# Side-chain replacements in a minibinder against a DUF6299 protein

The target is a DUF6299 domain-containing protein from Streptomyces.

Target sequence: MRIKDALGAAATAAALTAATVALAPGAAGVPGNALTLDQTGAIDHDGTITLTGTYRCAVPRGSGTVFIGSNVVANGRSDGIGGSTATCDGRTHRWRNTARPHEVTYRPGPVRADAVLMQIRRDRGGIPLPRFLSVAGVRTITLVARP

Starting binder: RYKVKRIAKGNKDLTPADLAEAKREFREEMAALREAGETVTSNDIMAMLAIVFSDFKPDQARKGMRAVVDSLDLTDEQKAILHSAISAYIAALQ

Backbone model:
Amino acid sequence: MRIKDALGAAATAAALTAATVALAPGAAGVPGNALTLDQTGAIDHDGTITLTGTYRCAVPRGSGTVFIGSNVVANGRSDGIGGSTATCDGRTHRWRNTARPHEVTYRPGPVRADAVLMQIRRDRGGIPLPRFLSVAGVRTITLVARP
Amino acid sequence: RYKVKRIAKGNKDLTPADLAEAKREFREEMAALREAGETVTSNDIMAMLAIVFSDFKPDQARKGMRAVVDSLDLTDEQKAILHSAISAYIAALQ
Repeated sequence: MRIKDALGAAATAAALTAATVALAPGAAGVPGNALTLDQTGAIDHDGTITLTGTYRCAVPRGSGTVFIGSNVVANGRSDGIGGSTATCDGRTHRWRNTARPHEVTYRPGPVRADAVLMQIRRDRGGIPLPRFLSVAGVRTITLVARP
Repeated sequence: RYKVKRIAKGNKDLTPADLAEAKREFREEMAALREAGETVTSNDIMAMLAIVFSDFKPDQARKGMRAVVDSLDLTDEQKAILHSAISAYIAALQ
């Protein structure tokens, strides 16, 4: 199947007025999943950031790998702070992601940050397809300097 | 469900022309879903990004995916969550 201007031309003004984009996973993702981002993170003297929190998930065995991603955000730019594999056994675990940002130089103090709990499963064609399980939406946390 | 093209191997260089085509293709599919009365979710957007950029080297795919998201009519908060998801997705592939 190809994308073509005929699909756009078939669009009516009514479809444009009815359609919306819902970007949050439903009620914070699949029921029974949870993700938190701690209000305090760490920053080393070389700019390396560590974010932490908790998560809980349960997925059938063989249903793909689950990851915790996190970011810091400043001035409309985001820097990914590592990624960790999740254990989804229905129990609450802690997560810890560490990375040195490339987009912005961060300092101790308030920063905008977020985290996502994401399942990746390959489709029949072998493409790894992501699905949100839970989101800790953008919020202000405090980066504390490490000695 | 998605009407974007094909599966690939993830080893091509992403050219400006490829990126322009990806943006156009993505916008057309978004418009088609809206015309059909579909609510487009963050999972839908991430799945389409994964499909559209599956041909390209992961680091270049990350940049292309972010550029596509930035070009969409989305709020800053919506874009931030998608940027976070893109970063997590690409990290998980490597």

All structures and rankings here come from prediction, not measurement.

## 1. E29L

E29L, in binder helix 1, ranks far lower than the starting design, which remains the parent. Glu29 only grazes target Ile3, whereas Leu29 packs against target Leu7 and Ala11. The binder shifts, and its Val40 loses a backbone hydrogen bond to target Ala22, which may outweigh the added hydrophobic contact.

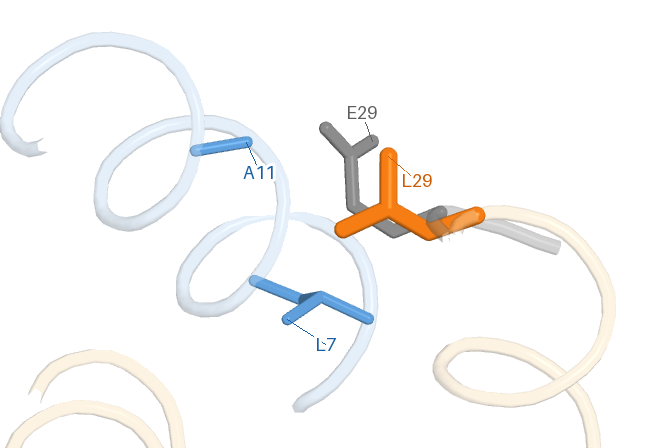
E29L beside target Leu7 and Ala11, with the old side chain overlaid in gray, the new one orange and target residues blue. The close-ups each come from a single predicted structure, whose polar contacts are dashed; the text follows the consensus of the predictions, so the two can differ.

## 2. I7Y and A32V

With I7Y and A32V, the variant ranks level with the parent and is not kept. Tyr7 reaches from a binder loop to target Arg122, where Ile7 had no steady partner. Binder position 32 stays out of contact.

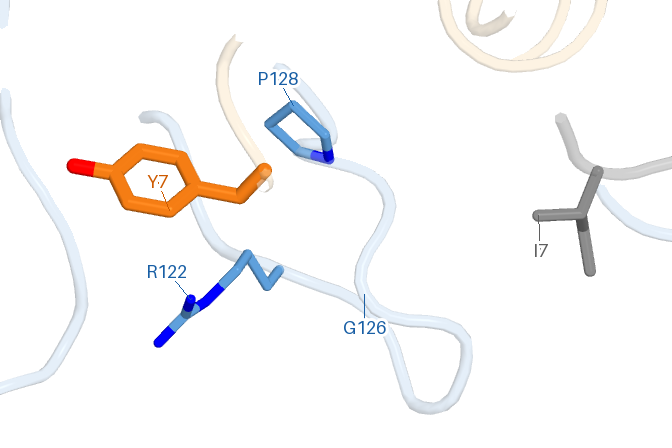
I7Y, overlaid near target Arg122, Gly126 and Pro128.

## 3. T39Y and M46Y

Together, T39Y and M46Y rank far lower. In the parent, loop residue Thr39 rests on target Ala22, and Met46 in helix 2 lies against target Pro130 and Phe132. The tyrosines may be too bulky, but the variant yields no reliable pose to examine.

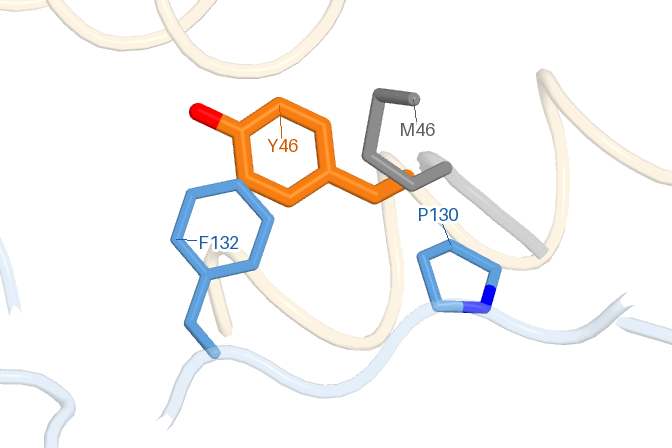
M46Y with target Pro130 and Phe132.

## 4. R34L and N43V

The replacements R34L and N43V rank lower. Binder position 34 trades target Ala19 for Leu16. In helix 2, Val43 still touches target Phe132 but cannot reproduce the asparagine's hydrogen bond to its backbone. Binder Val40 and Tyr89 also lose hydrogen bonds as the pose shifts, so reduced polar anchoring is a plausible cause.

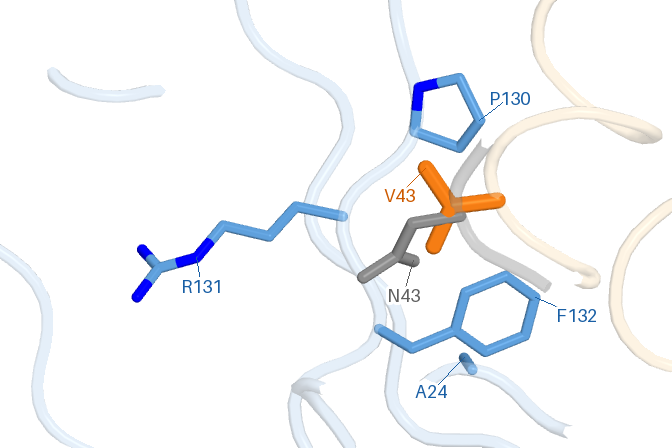
N43V among target Pro130, Arg131 and Phe132.

## 5. N11D and S54A

N11D with S54A leaves the ranking about the same, and the parent stands. Both lie in binder loops: position 11 has no steady contact, and Ala54 gives up the serine's contact with target Ile127. New packing of binder Glu77 and Ile81 against target Val138 may offset the losses.

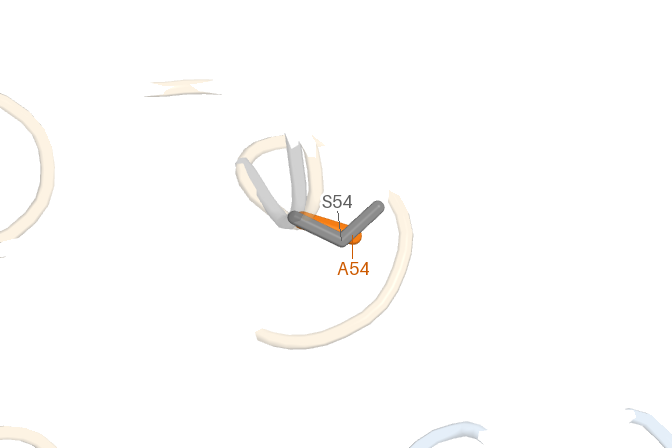
S54A in overlay, with no target residue close enough to draw.

## 6. A85G

A85G ranks far higher and becomes the parent. Ala85, in binder helix 4, presses on target Phe132, while Gly85 only brushes the target strand residues Val116, Met118 and Phe132. Glycine usually costs helix stability, but removing the methyl may let this binder settle better against the strands. The pose does shift, though the contacts alone do not explain so large a gain.

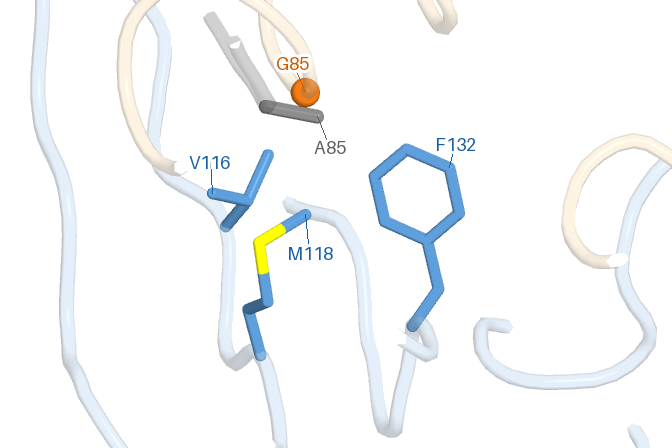
A85G facing target Val116, Met118 and Phe132.

## 7. M46Y and R66S

Combining M46Y with R66S ranks lower than the new parent. Binder Tyr46 keeps target Phe132 but loses Pro130, and Ser66 drops the arginine's light contact with target Gly76 and Ser78. Binder Ser42 and Ile81 also leave target Phe132. Flexible methionine may fit this patch better than a rigid ring, although neither Tyr46 variant isolates that replacement.

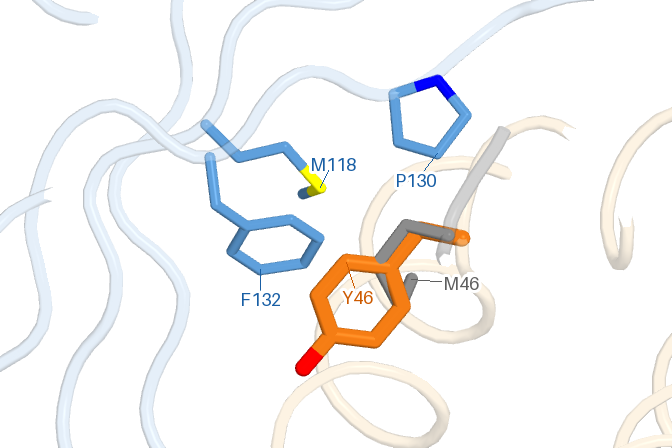
M46Y against target Met118, Pro130 and Phe132.

## 8. E35Q and A92G

The E35Q and A92G variant ties with the parent and is set aside. Binder position 35 remains off the interface. In helix 4, Gly92 loosens the alanine's contact with target Phe67, perhaps balanced by binder Ala88 meeting target Met118.

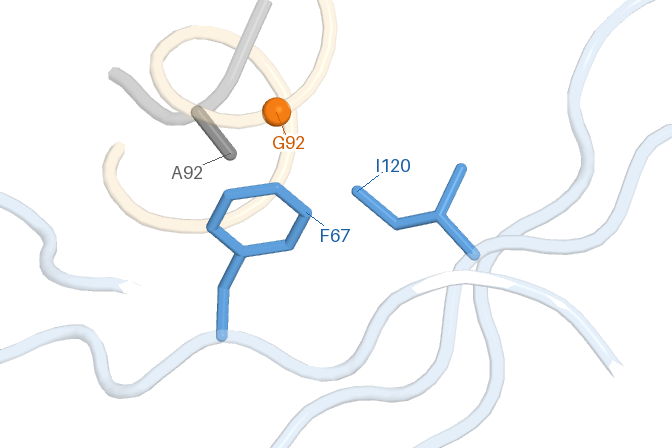
A92G near target Phe67 and Ile120.

## 9. L33I and S87E

L33I and S87E rank higher, and both are carried forward. Binder position 33 has no steady target contact with either side chain. In helix 4, Ser87 hydrogen-bonds to target Asn71, whereas the longer Glu87 lies over target Gly80. In the shifted pose, binder Ser84 gains contact with target Ser70 and a hydrogen bond to the Asn71 backbone. Better seating of helix 4 may explain the gain, but neither replacement can be credited alone.

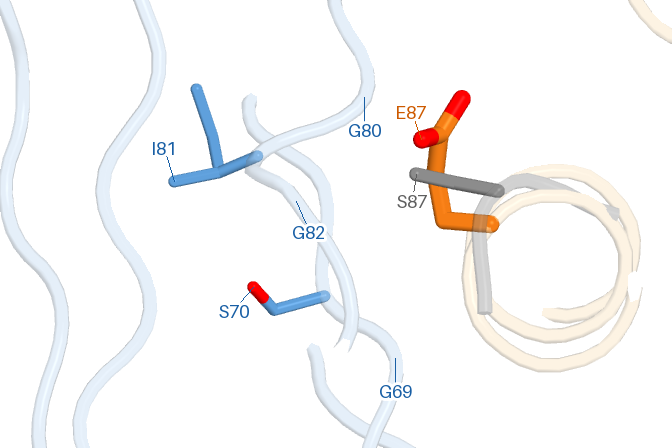
S87E, overlaid beside target Ser70, Gly80 and Ile81.

## 10. R34A and D44H

Rank is essentially unchanged by R34A and D44H, so neither is retained. Neither position holds a steady target contact before or after. The pose nevertheless moves: binder Val4 gains target Phe67 and Thr85, while binder Tyr89 loses target Pro128 and Pro130, possibly an even exchange.

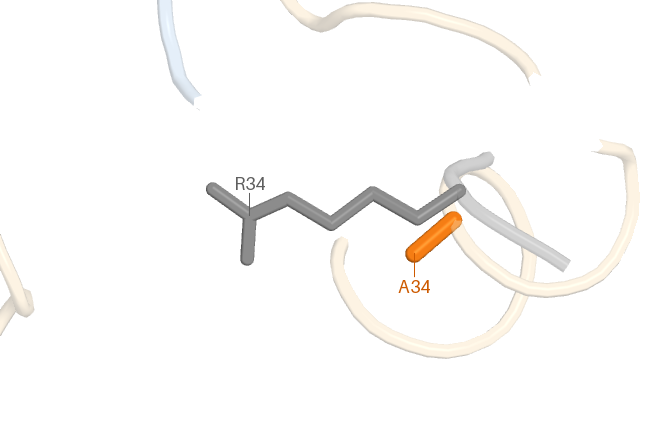
R34A in overlay, with no target residue within drawing range.

## 11. A88G

The single replacement A88G ranks lower. Ala88, in binder helix 4, sits against target Phe67 and Met118, while Gly88 merely skims target Phe67 and Gly69. This methyl appears to supply useful hydrophobic packing, and glycine may also weaken the helix.

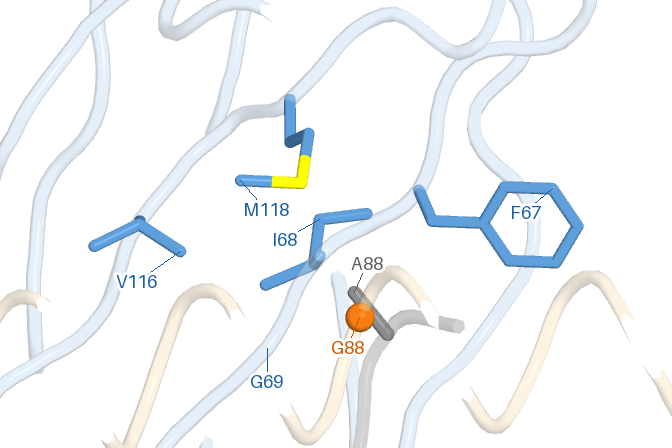
A88G facing target Phe67, Gly69 and Met118.

## 12. I33L and S84A

I33L plus S84A ranks alongside the parent, which is retained. Binder position 33 again makes no steady contact. Binder Ala84 preserves packing with target Ser70 and Val116 but lacks the serine's hydrogen bonds to Asn71 and Asp114. A new bond from the backbone of binder Ile81 to target Asp114 may compensate.

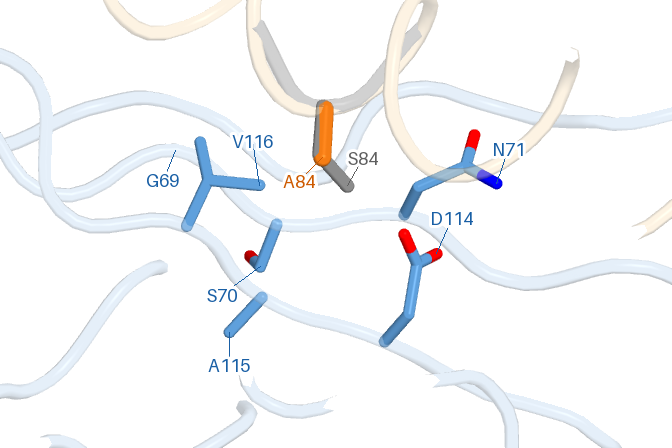
S84A among target Ser70, Asn71, Asp114 and Val116.

## 13. E87L

E87L makes no real difference to the ranking and is not adopted. Binder Leu87 extends the glutamate's contact with target Gly80 to Ile81 and Gly82, while binder Ser84 loses its bond to the target Asn71 backbone. A negative charge therefore seems unnecessary here.

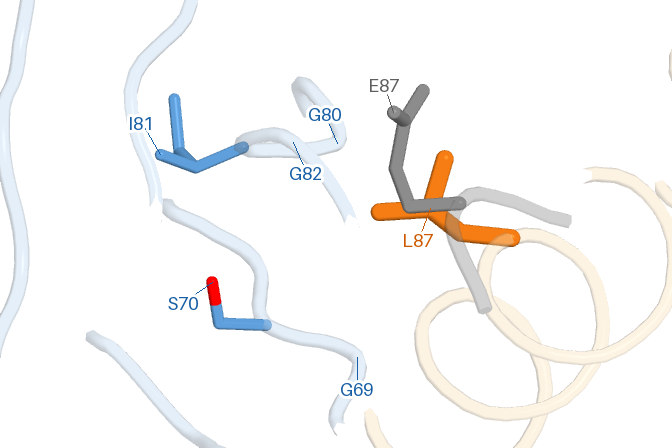
E87L over target Gly80, Ile81 and Gly82.

## 14. F26V

The F26V variant ranks higher and takes over as parent. Phe26, in binder helix 1, has no steady target partner, and Val26 makes only glancing contact with target Ile3. The smaller side chain may ease the fit near the target's N-terminal helix, but the contacts offer little explanation.

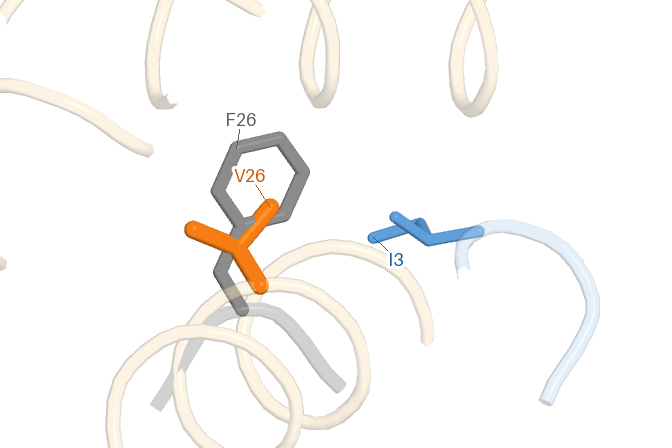
F26V, overlaid next to target Ile3.

## 15. E77D

With E77D, the design ranks on a par with the parent, which stays in place. The shorter Asp77 in binder helix 4 keeps contact with target Val138 and adds a salt bridge to target Arg112. Such charge pairs often repay little more than the cost of displacing water, which may apply here.

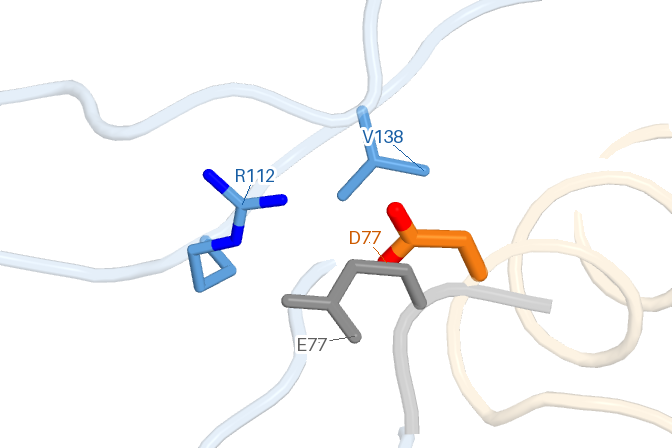
E77D with target Arg112 and Val138.

## 16. A80S and G85A

A80S and G85A together rank about even with the parent and are not kept. Binder Ser80 hydrogen-bonds to target Asn71 and Asp114, which Ala80 scarcely reaches. Binder Ala85 contacts target Met118 and Phe132 more fully than glycine, while binder Met46 loses Met118. The new bonds may offset a cost of the methyl, or alanine may simply be tolerated in this background.

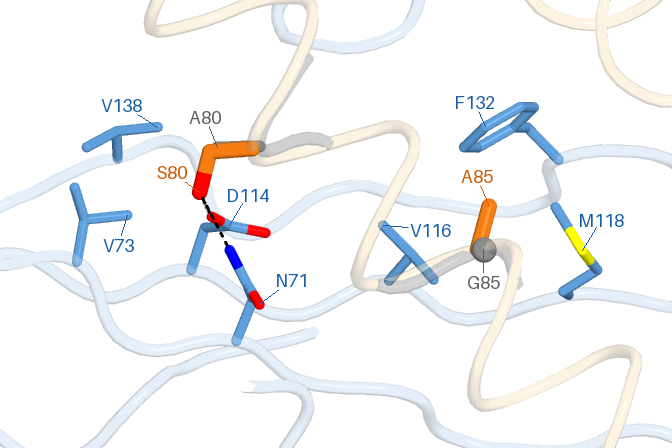
A80S and G85A with target Asn71, Asp114, Met118 and Phe132.

## What the target favors

The best design is variant 14, which carries F26V, L33I, A85G and S87E. It ranks far higher than the start, and its interface is predicted with confidence.

Final binder: RYKVKRIAKGNKDLTPADLAEAKREVREEMAAIREAGETVTSNDIMAMLAIVFSDFKPDQARKGMRAVVDSLDLTDEQKAILHSGIEAYIAALQ

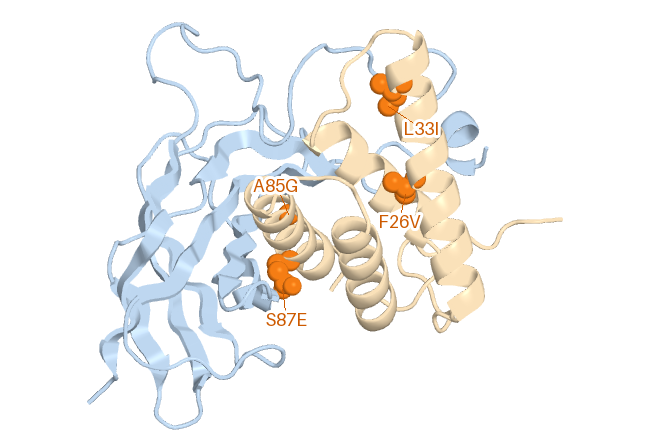
The final complex, with the target pale blue, the binder pale orange and side chains that differ from the start as orange spheres.

The predictions favor small side chains where binder helix 4 crosses the target's strands: serine or alanine at 84, alanine at 88 against target Phe67 and Met118, and glycine at 85, although alanine there holds level in a later parent when paired with Ser80. Glutamate and leucine serve about equally at 87. In helix 1, valine is preferred to phenylalanine at 26.

Larger nonpolar groups surround this core. Binder Met46 and Ile81 meet target Phe132, binder Tyr89 covers target Ile120, Pro128 and Pro130, and binder Met48, Ile51 and Val52 meet the target's N-terminal helix. Binder Asn43 and Tyr89 add hydrogen bonds to the target backbone. Of these positions, only 43 and 46 are varied here.

The predictions disfavor leucine at binder position 29 and glycine at 88. Tyrosine at 46 and valine at 43 also look unfavorable, though only from paired replacements. An added contact or salt bridge does not by itself raise predicted binding.